# Minibinder variants against an Rrf2 family transcriptional regulator

A surface that mixes flexible, positively charged side chains with exposed nonpolar ones poses a chemical problem: a binder must cover it while compensating any polar groups it takes out of water. The site considered here, on an Rrf2 family transcriptional regulator from Thermodesulfobacteriaceae, is such a surface, and its partner is a helical minibinder of 94 residues. All structures and outcomes below come from computational prediction of the interface, not from measurement.

Target sequence: MEFGILEDYAVRMVLFLAQNNGKIISRGEISEAMAIPITVLARIGQTLEAAGIVEIHRGKRGGYKLRKPPEKITLLEVLESFIGKIAINKCVDNPNFCVREGVCPVNRIWKEINEKFRNLLRVDFKTLLEMEKTLT

Starting binder sequence: SMDRVWAMLEQVFIAFQAGREEEGFRLADELMNYAKRFAKQSDEKTRSLIVDFLAVLVDLPDSIFRKIAERHGIEVDEEMDGVIELLDNWLTSN

Computed backbone of the complex, before any changes:
Amino acid sequence: MEFGILEDYAVRMVLFLAQNNGKIISRGEISEAMAIPITVLARIGQTLEAAGIVEIHRGKRGGYKLRKPPEKITLLEVLESFIGKIAINKCVDNPNFCVREGVCPVNRIWKEINEKFRNLLRVDFKTLLEMEKTLT
Amino acid sequence: SMDRVWAMLEQVFIAFQAGREEEGFRLADELMNYAKRFAKQSDEKTRSLIVDFLAVLVDLPDSIFRKIAERHGIEVDEEMDGVIELLDNWLTSN
């Protein structure tokens, strides 16, 4: 499993909006601040809006704003908005992939590791903002 | 498809950002024409998405966006108010 550039850009976008919670931020400002191309921002904004994470405000003075507070947005939900429920391999989330499902001890280990990985990603954006402050 | 609308929109921005205005206007016309044909074959939800992607064109310089709109019979004010409604009406026109 590998996170693509859209997921990276989406996390940057949400982080910037969290830094500016309560404000509508233009595509131009986000693009300049976070080094995300305008058309890519438009694409990821649609996905985040469909997931209930951002509001799209249209027009010349428009842009994006968080739909809910940073403490109610997790890194996991941002990532899974783009790639679906995280599965580290096909064995974890594909009942037809392995004929030994249900009796395979390695499959049980993969499922356990997968859920631990997902749990690490349940960090919210308020926590991420606090971590950012300690790194700068 | 929406993927094609997205890809065409990206090519428009690339052309204008590179200073290739004649190519940029040609690509914008192709995008507008394709979007209209695609919208006629689409449900209301997809049509709304097409409008949202076309509206990204307002992030081009105002003179460029106005010229694109004028080439397609769309007149926008200086504040760009009502662009969503103008594009939606244009997509459903004959």

Each variant is made from the best design so far and compared with it. All mutations are in the binder.

1. Ile84Ser shortens a helix 5 side chain that rests against target Arg58. Predicted binding is essentially unchanged, and the starting design stays. Serine still reaches Arg58, which suggests that the extra hydrocarbon of isoleucine adds little.

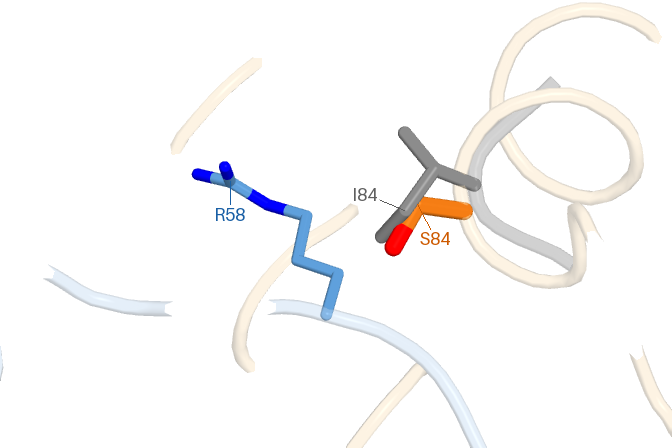
Ile84Ser beside target Arg58, with the old side chain in gray, the new one in orange and the target's residues in blue. Each close-up shows one of several predicted models, with close polar atoms joined by dashes; the text goes by what most predictions agree on, which may be fewer bonds.

2. Met80Arg changes a loop residue that lies against target Lys60. The variant is predicted to bind worse, so Met80 is kept. No reliable bound arrangement emerges, but repulsion between the new arginine and this basic target loop is a plausible cause.

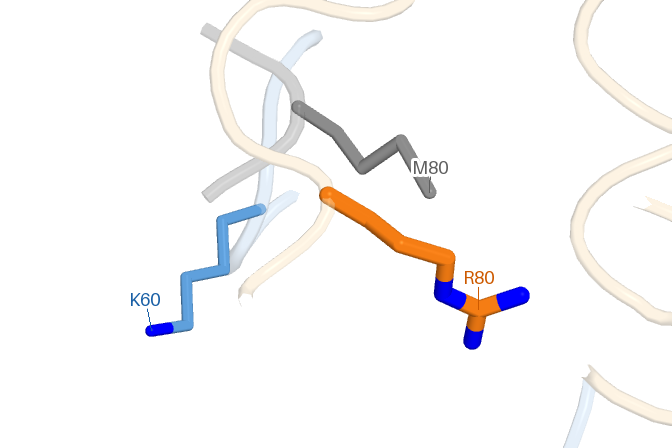
Met80Arg with target Lys60.

3. Asp59Ser, on helix 3, replaces a residue that touches target Arg27 and forms a salt bridge with it. The calculation strongly disfavors the change, and it is dropped. The binder can no longer be placed with confidence; serine probably gives up the charge pair while being too small to offer other contacts in return.

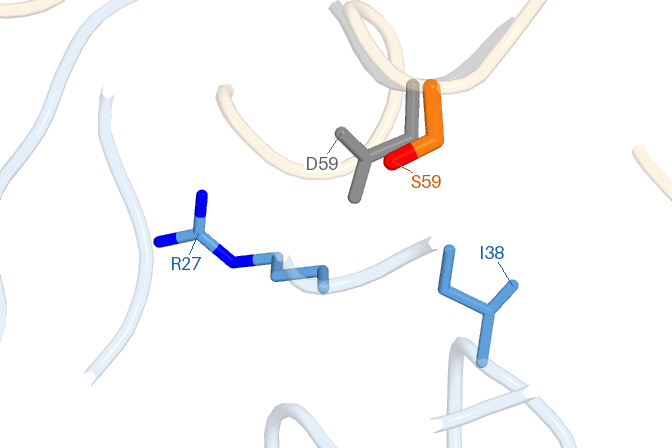
Asp59Ser with target Arg27 and Ile38.

4. Phe53His exchanges the helix 3 ring that contacts target Gln46 for a smaller, more polar one. This variant is predicted to bind far more weakly, and Phe53 stays. The modelled complex is too uncertain to show why, though partly burying histidine's nitrogens without partners could be costly.

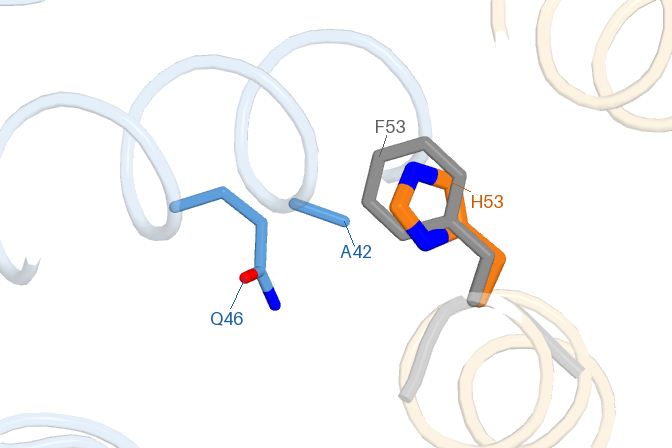
Phe53His with target Ala42 and Gln46.

5. Ala55Asp puts a carboxylate at a helix 3 position that only grazes target Arg27. It is predicted to bind better and becomes the best design so far. Asp55 makes a salt bridge and a backbone hydrogen bond with target Arg27, lies against Arg58 and hydrogen-bonds to the backbone of Gly59. Binder Ser48 and Leu49 also gain hydrogen bonds, to target Arg58 and Gln46 respectively. A short acid probably suits this spot between two arginines.

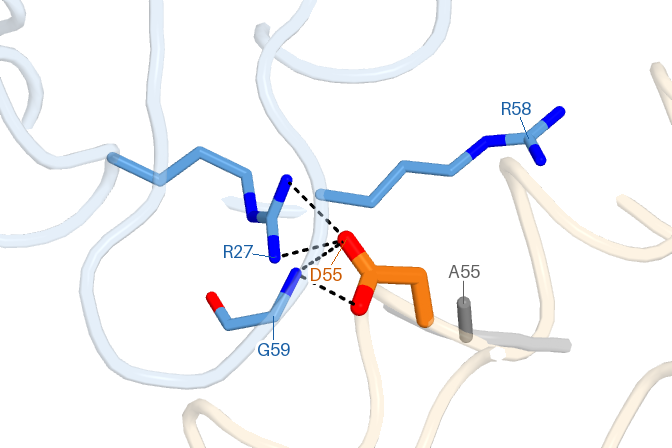
Ala55Asp with target Arg27, Arg58 and Gly59.

6. Glu10Leu makes a helix 1 residue at the edge of target Thr39 nonpolar. Predicted binding is much worse, so Glu10 is retained. Leucine is just as peripheral to Thr39, and binder Val56 loses its contact with target Ala42. These small shifts do not explain so large an effect.

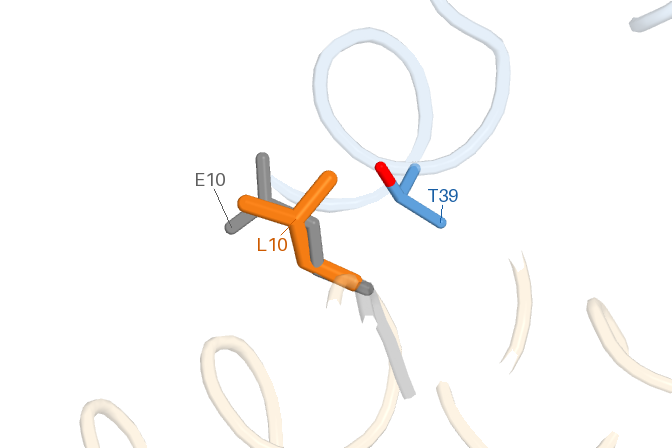
Glu10Leu with target Thr39.

7. Glu79Gln neutralizes a loop residue that paired with target Arg61 at the start but now only brushes it. The calculation has no clear preference, and Glu79 stays. Glutamine keeps the same glancing contact, so the charge appears to matter little here.

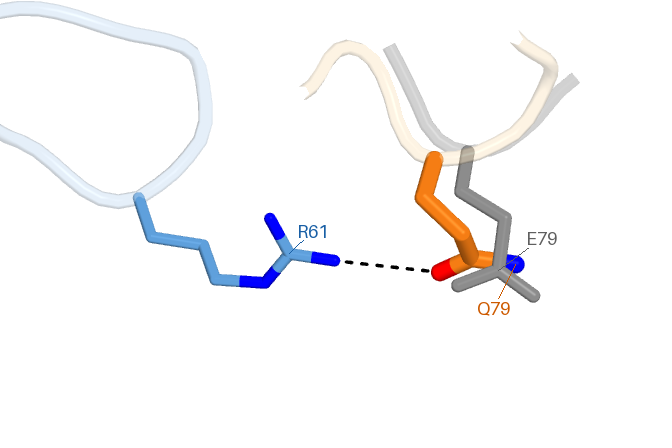
Glu79Gln with target Arg61.

8. Val56Met lengthens a helix 3 side chain seated against target Arg27 and Ala42. It is heavily disfavored by the calculation and set aside. There is no dependable model of the new contacts, but methionine may be too long for the space that valine fills.

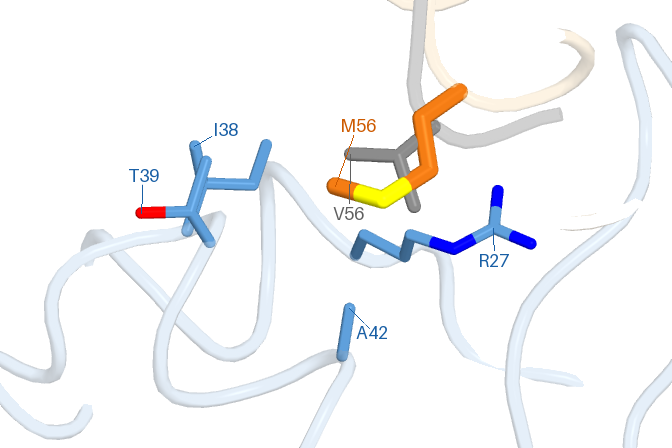
Val56Met with target Arg27, Ile38, Thr39 and Ala42.

9. Val51Tyr introduces an aromatic ring where helix 3 meets target Arg58. The variant is predicted to bind more tightly and is carried forward. Tyr51 keeps the Arg58 contact, while binder Asp52 gains one with target Ile56 and binder Val56 loses target Ala42. The benefit could come from the broader surface offered to the arginine or from a small resettling of the helix.

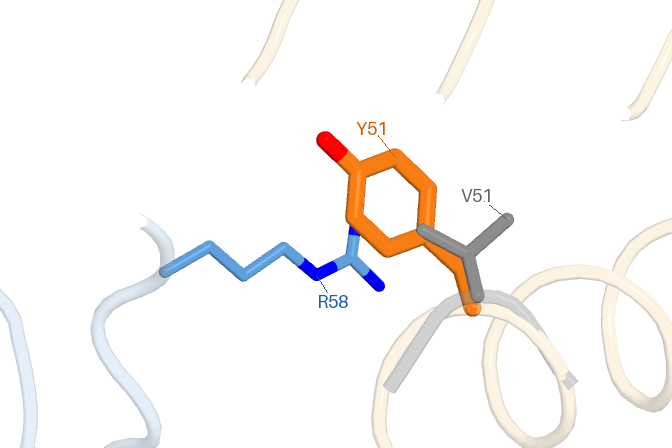
Val51Tyr with target Arg58.

10. Val56Asn substitutes a polar amide for the valine, which now leans on target Arg27. Much weaker binding is predicted, and Val56 remains. Asparagine scarcely reaches target Arg27 and Ala42, and binder Trp6 shifts from target Thr39 and Val40 toward Ala42 and Gln46. Taken with Val56Met, this suggests that the position needs a side chain both compact and nonpolar.

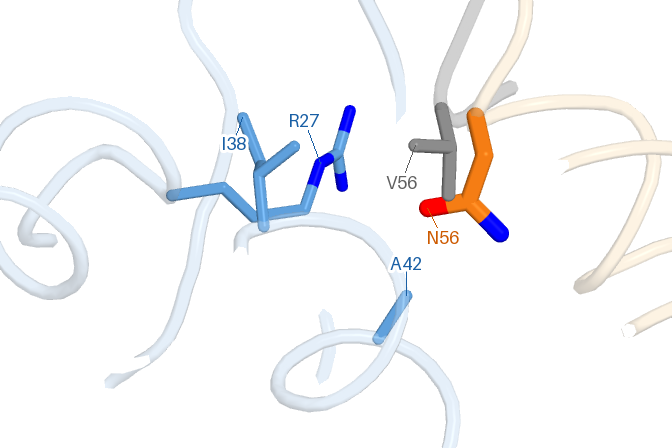
Val56Asn with target Arg27, Ile38 and Ala42.

11. Phe53Ala/Asp59Tyr alters two helix 3 residues. Phe53 now contacts target Ala42, Arg43 and Gln46, while Asp59 touches target Ile38 and pairs with Arg27. The combination is favored by the calculation and becomes the best design so far. Tyr59 spreads over target Arg27, Gly28 and Ile38 and hydrogen-bonds to the Gly28 backbone, whereas Ala53 only skims Gln46. Binder Asp52 gains a backbone hydrogen bond to target Arg27, and binder Trp6 shifts much as in variant 10, so that movement alone is no sign of improvement. Tyrosine may repay the lost salt bridge with packing that serine could not supply, but neither mutation is tested alone and the credit belongs to the pair.

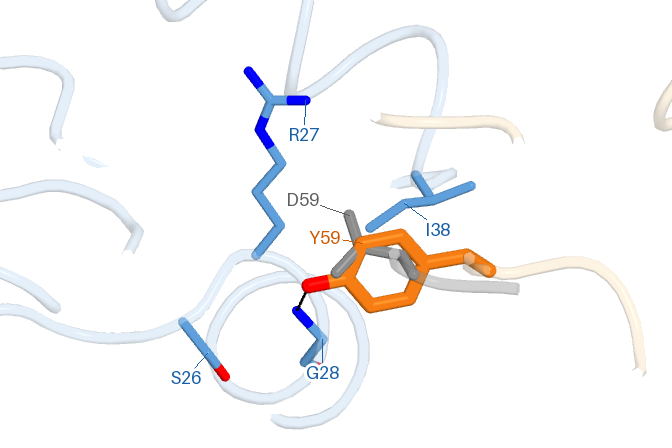
Asp59Tyr with target Ser26, Arg27, Gly28 and Ile38.

12. Leu49Asn changes a helix 3 residue that touches target Gln46 and makes a backbone hydrogen bond with it. The two designs are predicted to bind about equally, so Leu49 stays. Asparagine preserves both interactions, which seem to depend little on the side chain. A new salt bridge between binder Lys45 and target Glu49 brings no evident net gain.

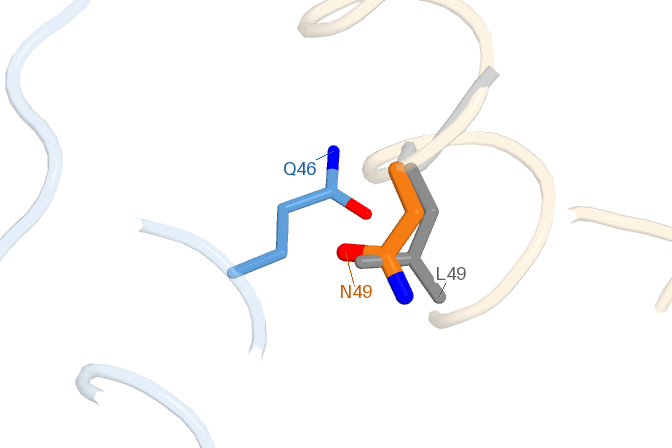
Leu49Asn with target Gln46.

13. Asp52Phe/Asp55Glu replaces two aspartates on helix 3. Asp52 holds target Arg27 through a salt bridge and a backbone hydrogen bond, hydrogen-bonds to Gln46 and touches Ile56; Asp55 now pairs with target Arg58. The variant is predicted to bind far worse and is not kept. Phe52 retains the backbone bond and contacts target Arg27, Ile56, Arg58 and Tyr64, while Glu55 bridges both arginines. However, the polar contacts of the Asp52 side chain disappear, as does the bond from binder Leu49 to target Gln46. Added packing probably fails to replace them, although Glu55 may share the blame.

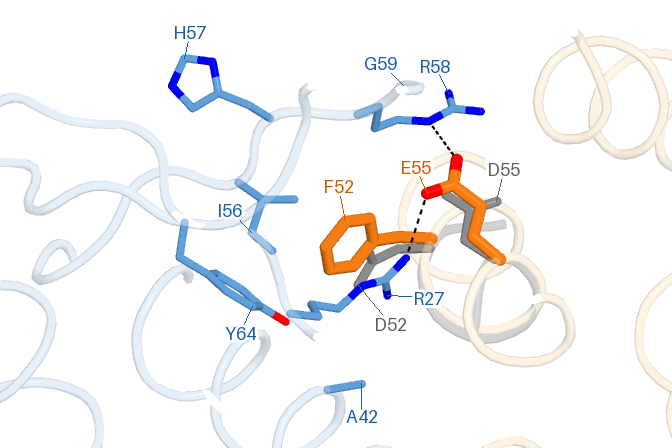
Asp52Phe/Asp55Glu with target residues including Arg27, Ile56, Arg58 and Tyr64.

14. Tyr51Val restores the original residue where the tyrosine now hardly meets target Arg58. Predicted binding is about level, and Tyr51 is kept. Valine makes no consistent target contact. Binder Asp55 and Asp88 lose their salt bridges to target Arg58, but binder Ser48 and Ile84 engage it instead, and binder Asp81 pairs with target Lys60. These exchanges may cancel, and the earlier advantage of tyrosine appears to depend on its surroundings.

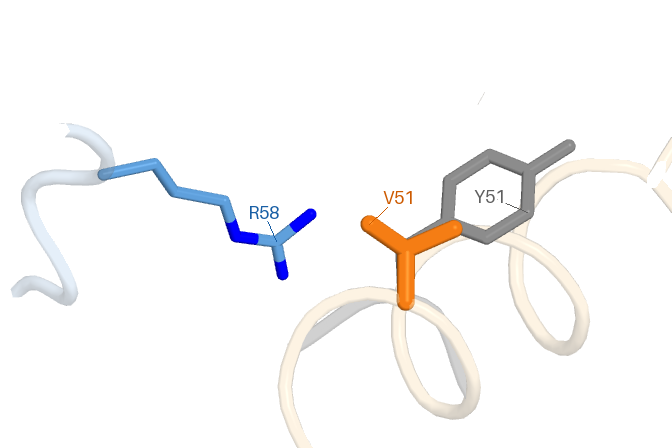
Tyr51Val with target Arg58.

15. Trp6Glu puts an acid in place of the helix 1 ring that covers target Ala42, Arg43 and Gln46. The calculation disfavors it by a wide margin, so Trp6 stays. No trustworthy complex is obtained. Any attraction to Arg43 is probably poor compensation for losing the broad face of the indole.

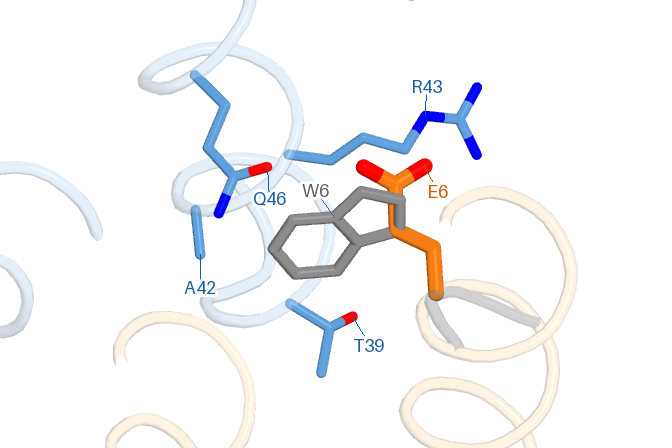
Trp6Glu, laid onto the earlier design's pose, with target Thr39, Ala42, Arg43 and Gln46.

16. Phe13Leu/Asp55Glu changes the helix 1 ring lying on target Ile38 and Thr39, along with the acid paired with target Arg58. It is predicted to bind much more weakly and is discarded. Leu13 only grazes Thr39, binder Val56 loses target Ile38 and Thr39, and Glu55 trades the salt bridge for a hydrogen bond to the backbone of target Gly59. Uncovering Ile38 is a likely cost, but Asp55Glu also occurs in variant 13, and its effect is never isolated.

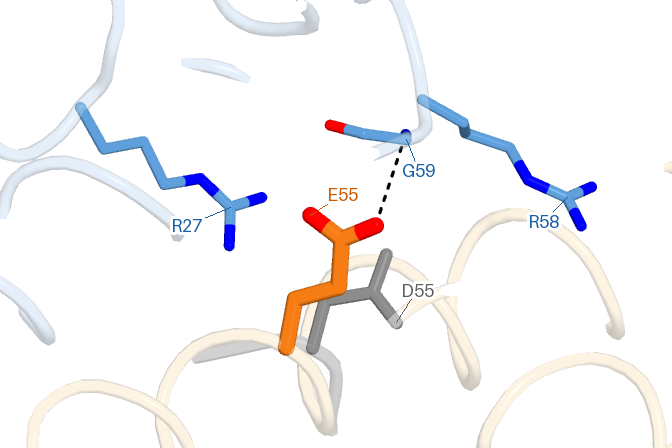
Asp55Glu with target Arg27, Arg58 and Gly59.

The best design overall is variant 11, which carries Val51Tyr/Phe53Ala/Ala55Asp/Asp59Tyr relative to the start. It is predicted to bind far better than the starting design, and its interface is modelled with confidence.

Final binder sequence: SMDRVWAMLEQVFIAFQAGREEEGFRLADELMNYAKRFAKQSDEKTRSLIYDALDVLVYLPDSIFRKIAERHGIEVDEEMDGVIELLDNWLTSN

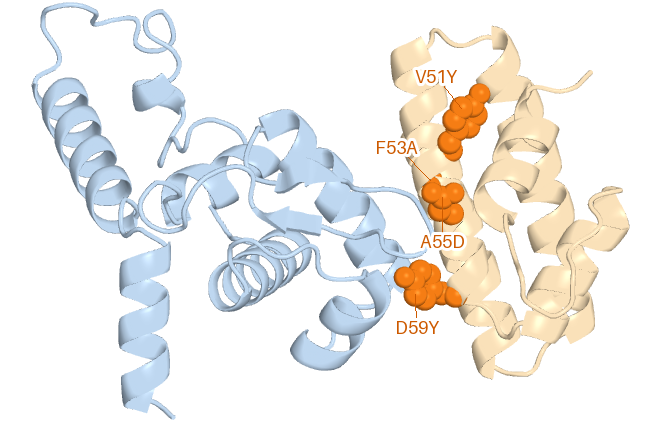
The whole final complex, with the target in pale blue, the binder in pale orange and the side chains that differ from the start as orange spheres.

The predictions favor a binder that lays nonpolar side chains along the target helix running from Ile38 to Gln46. Binder Trp6 supplies a large ring over target Ala42, Arg43 and Gln46. Binder Phe13 and the compact Val56 cover target Ile38 and Thr39, with binder Leu9 also on Thr39. Toward the target's arginines, the predictions favor short acids: binder Asp52 for Arg27 and Asp55 for Arg58, which binder Asp88 also reaches. Binder position 59 needs a substantial interaction around target Arg27, either from aspartate or, better still when combined with Ala53, from tyrosine.

Binder positions 49, 79 and 84 tolerate the polar replacements tried, and position 51 accepts valine or tyrosine in the final setting. The calculations argue against a longer or polar residue at binder position 56, an acid at 6, leucine at 10, histidine at 53, serine at 59 and a positive charge at 80. They also disfavor lengthening Asp55 to glutamate together with either Asp52Phe or Phe13Leu.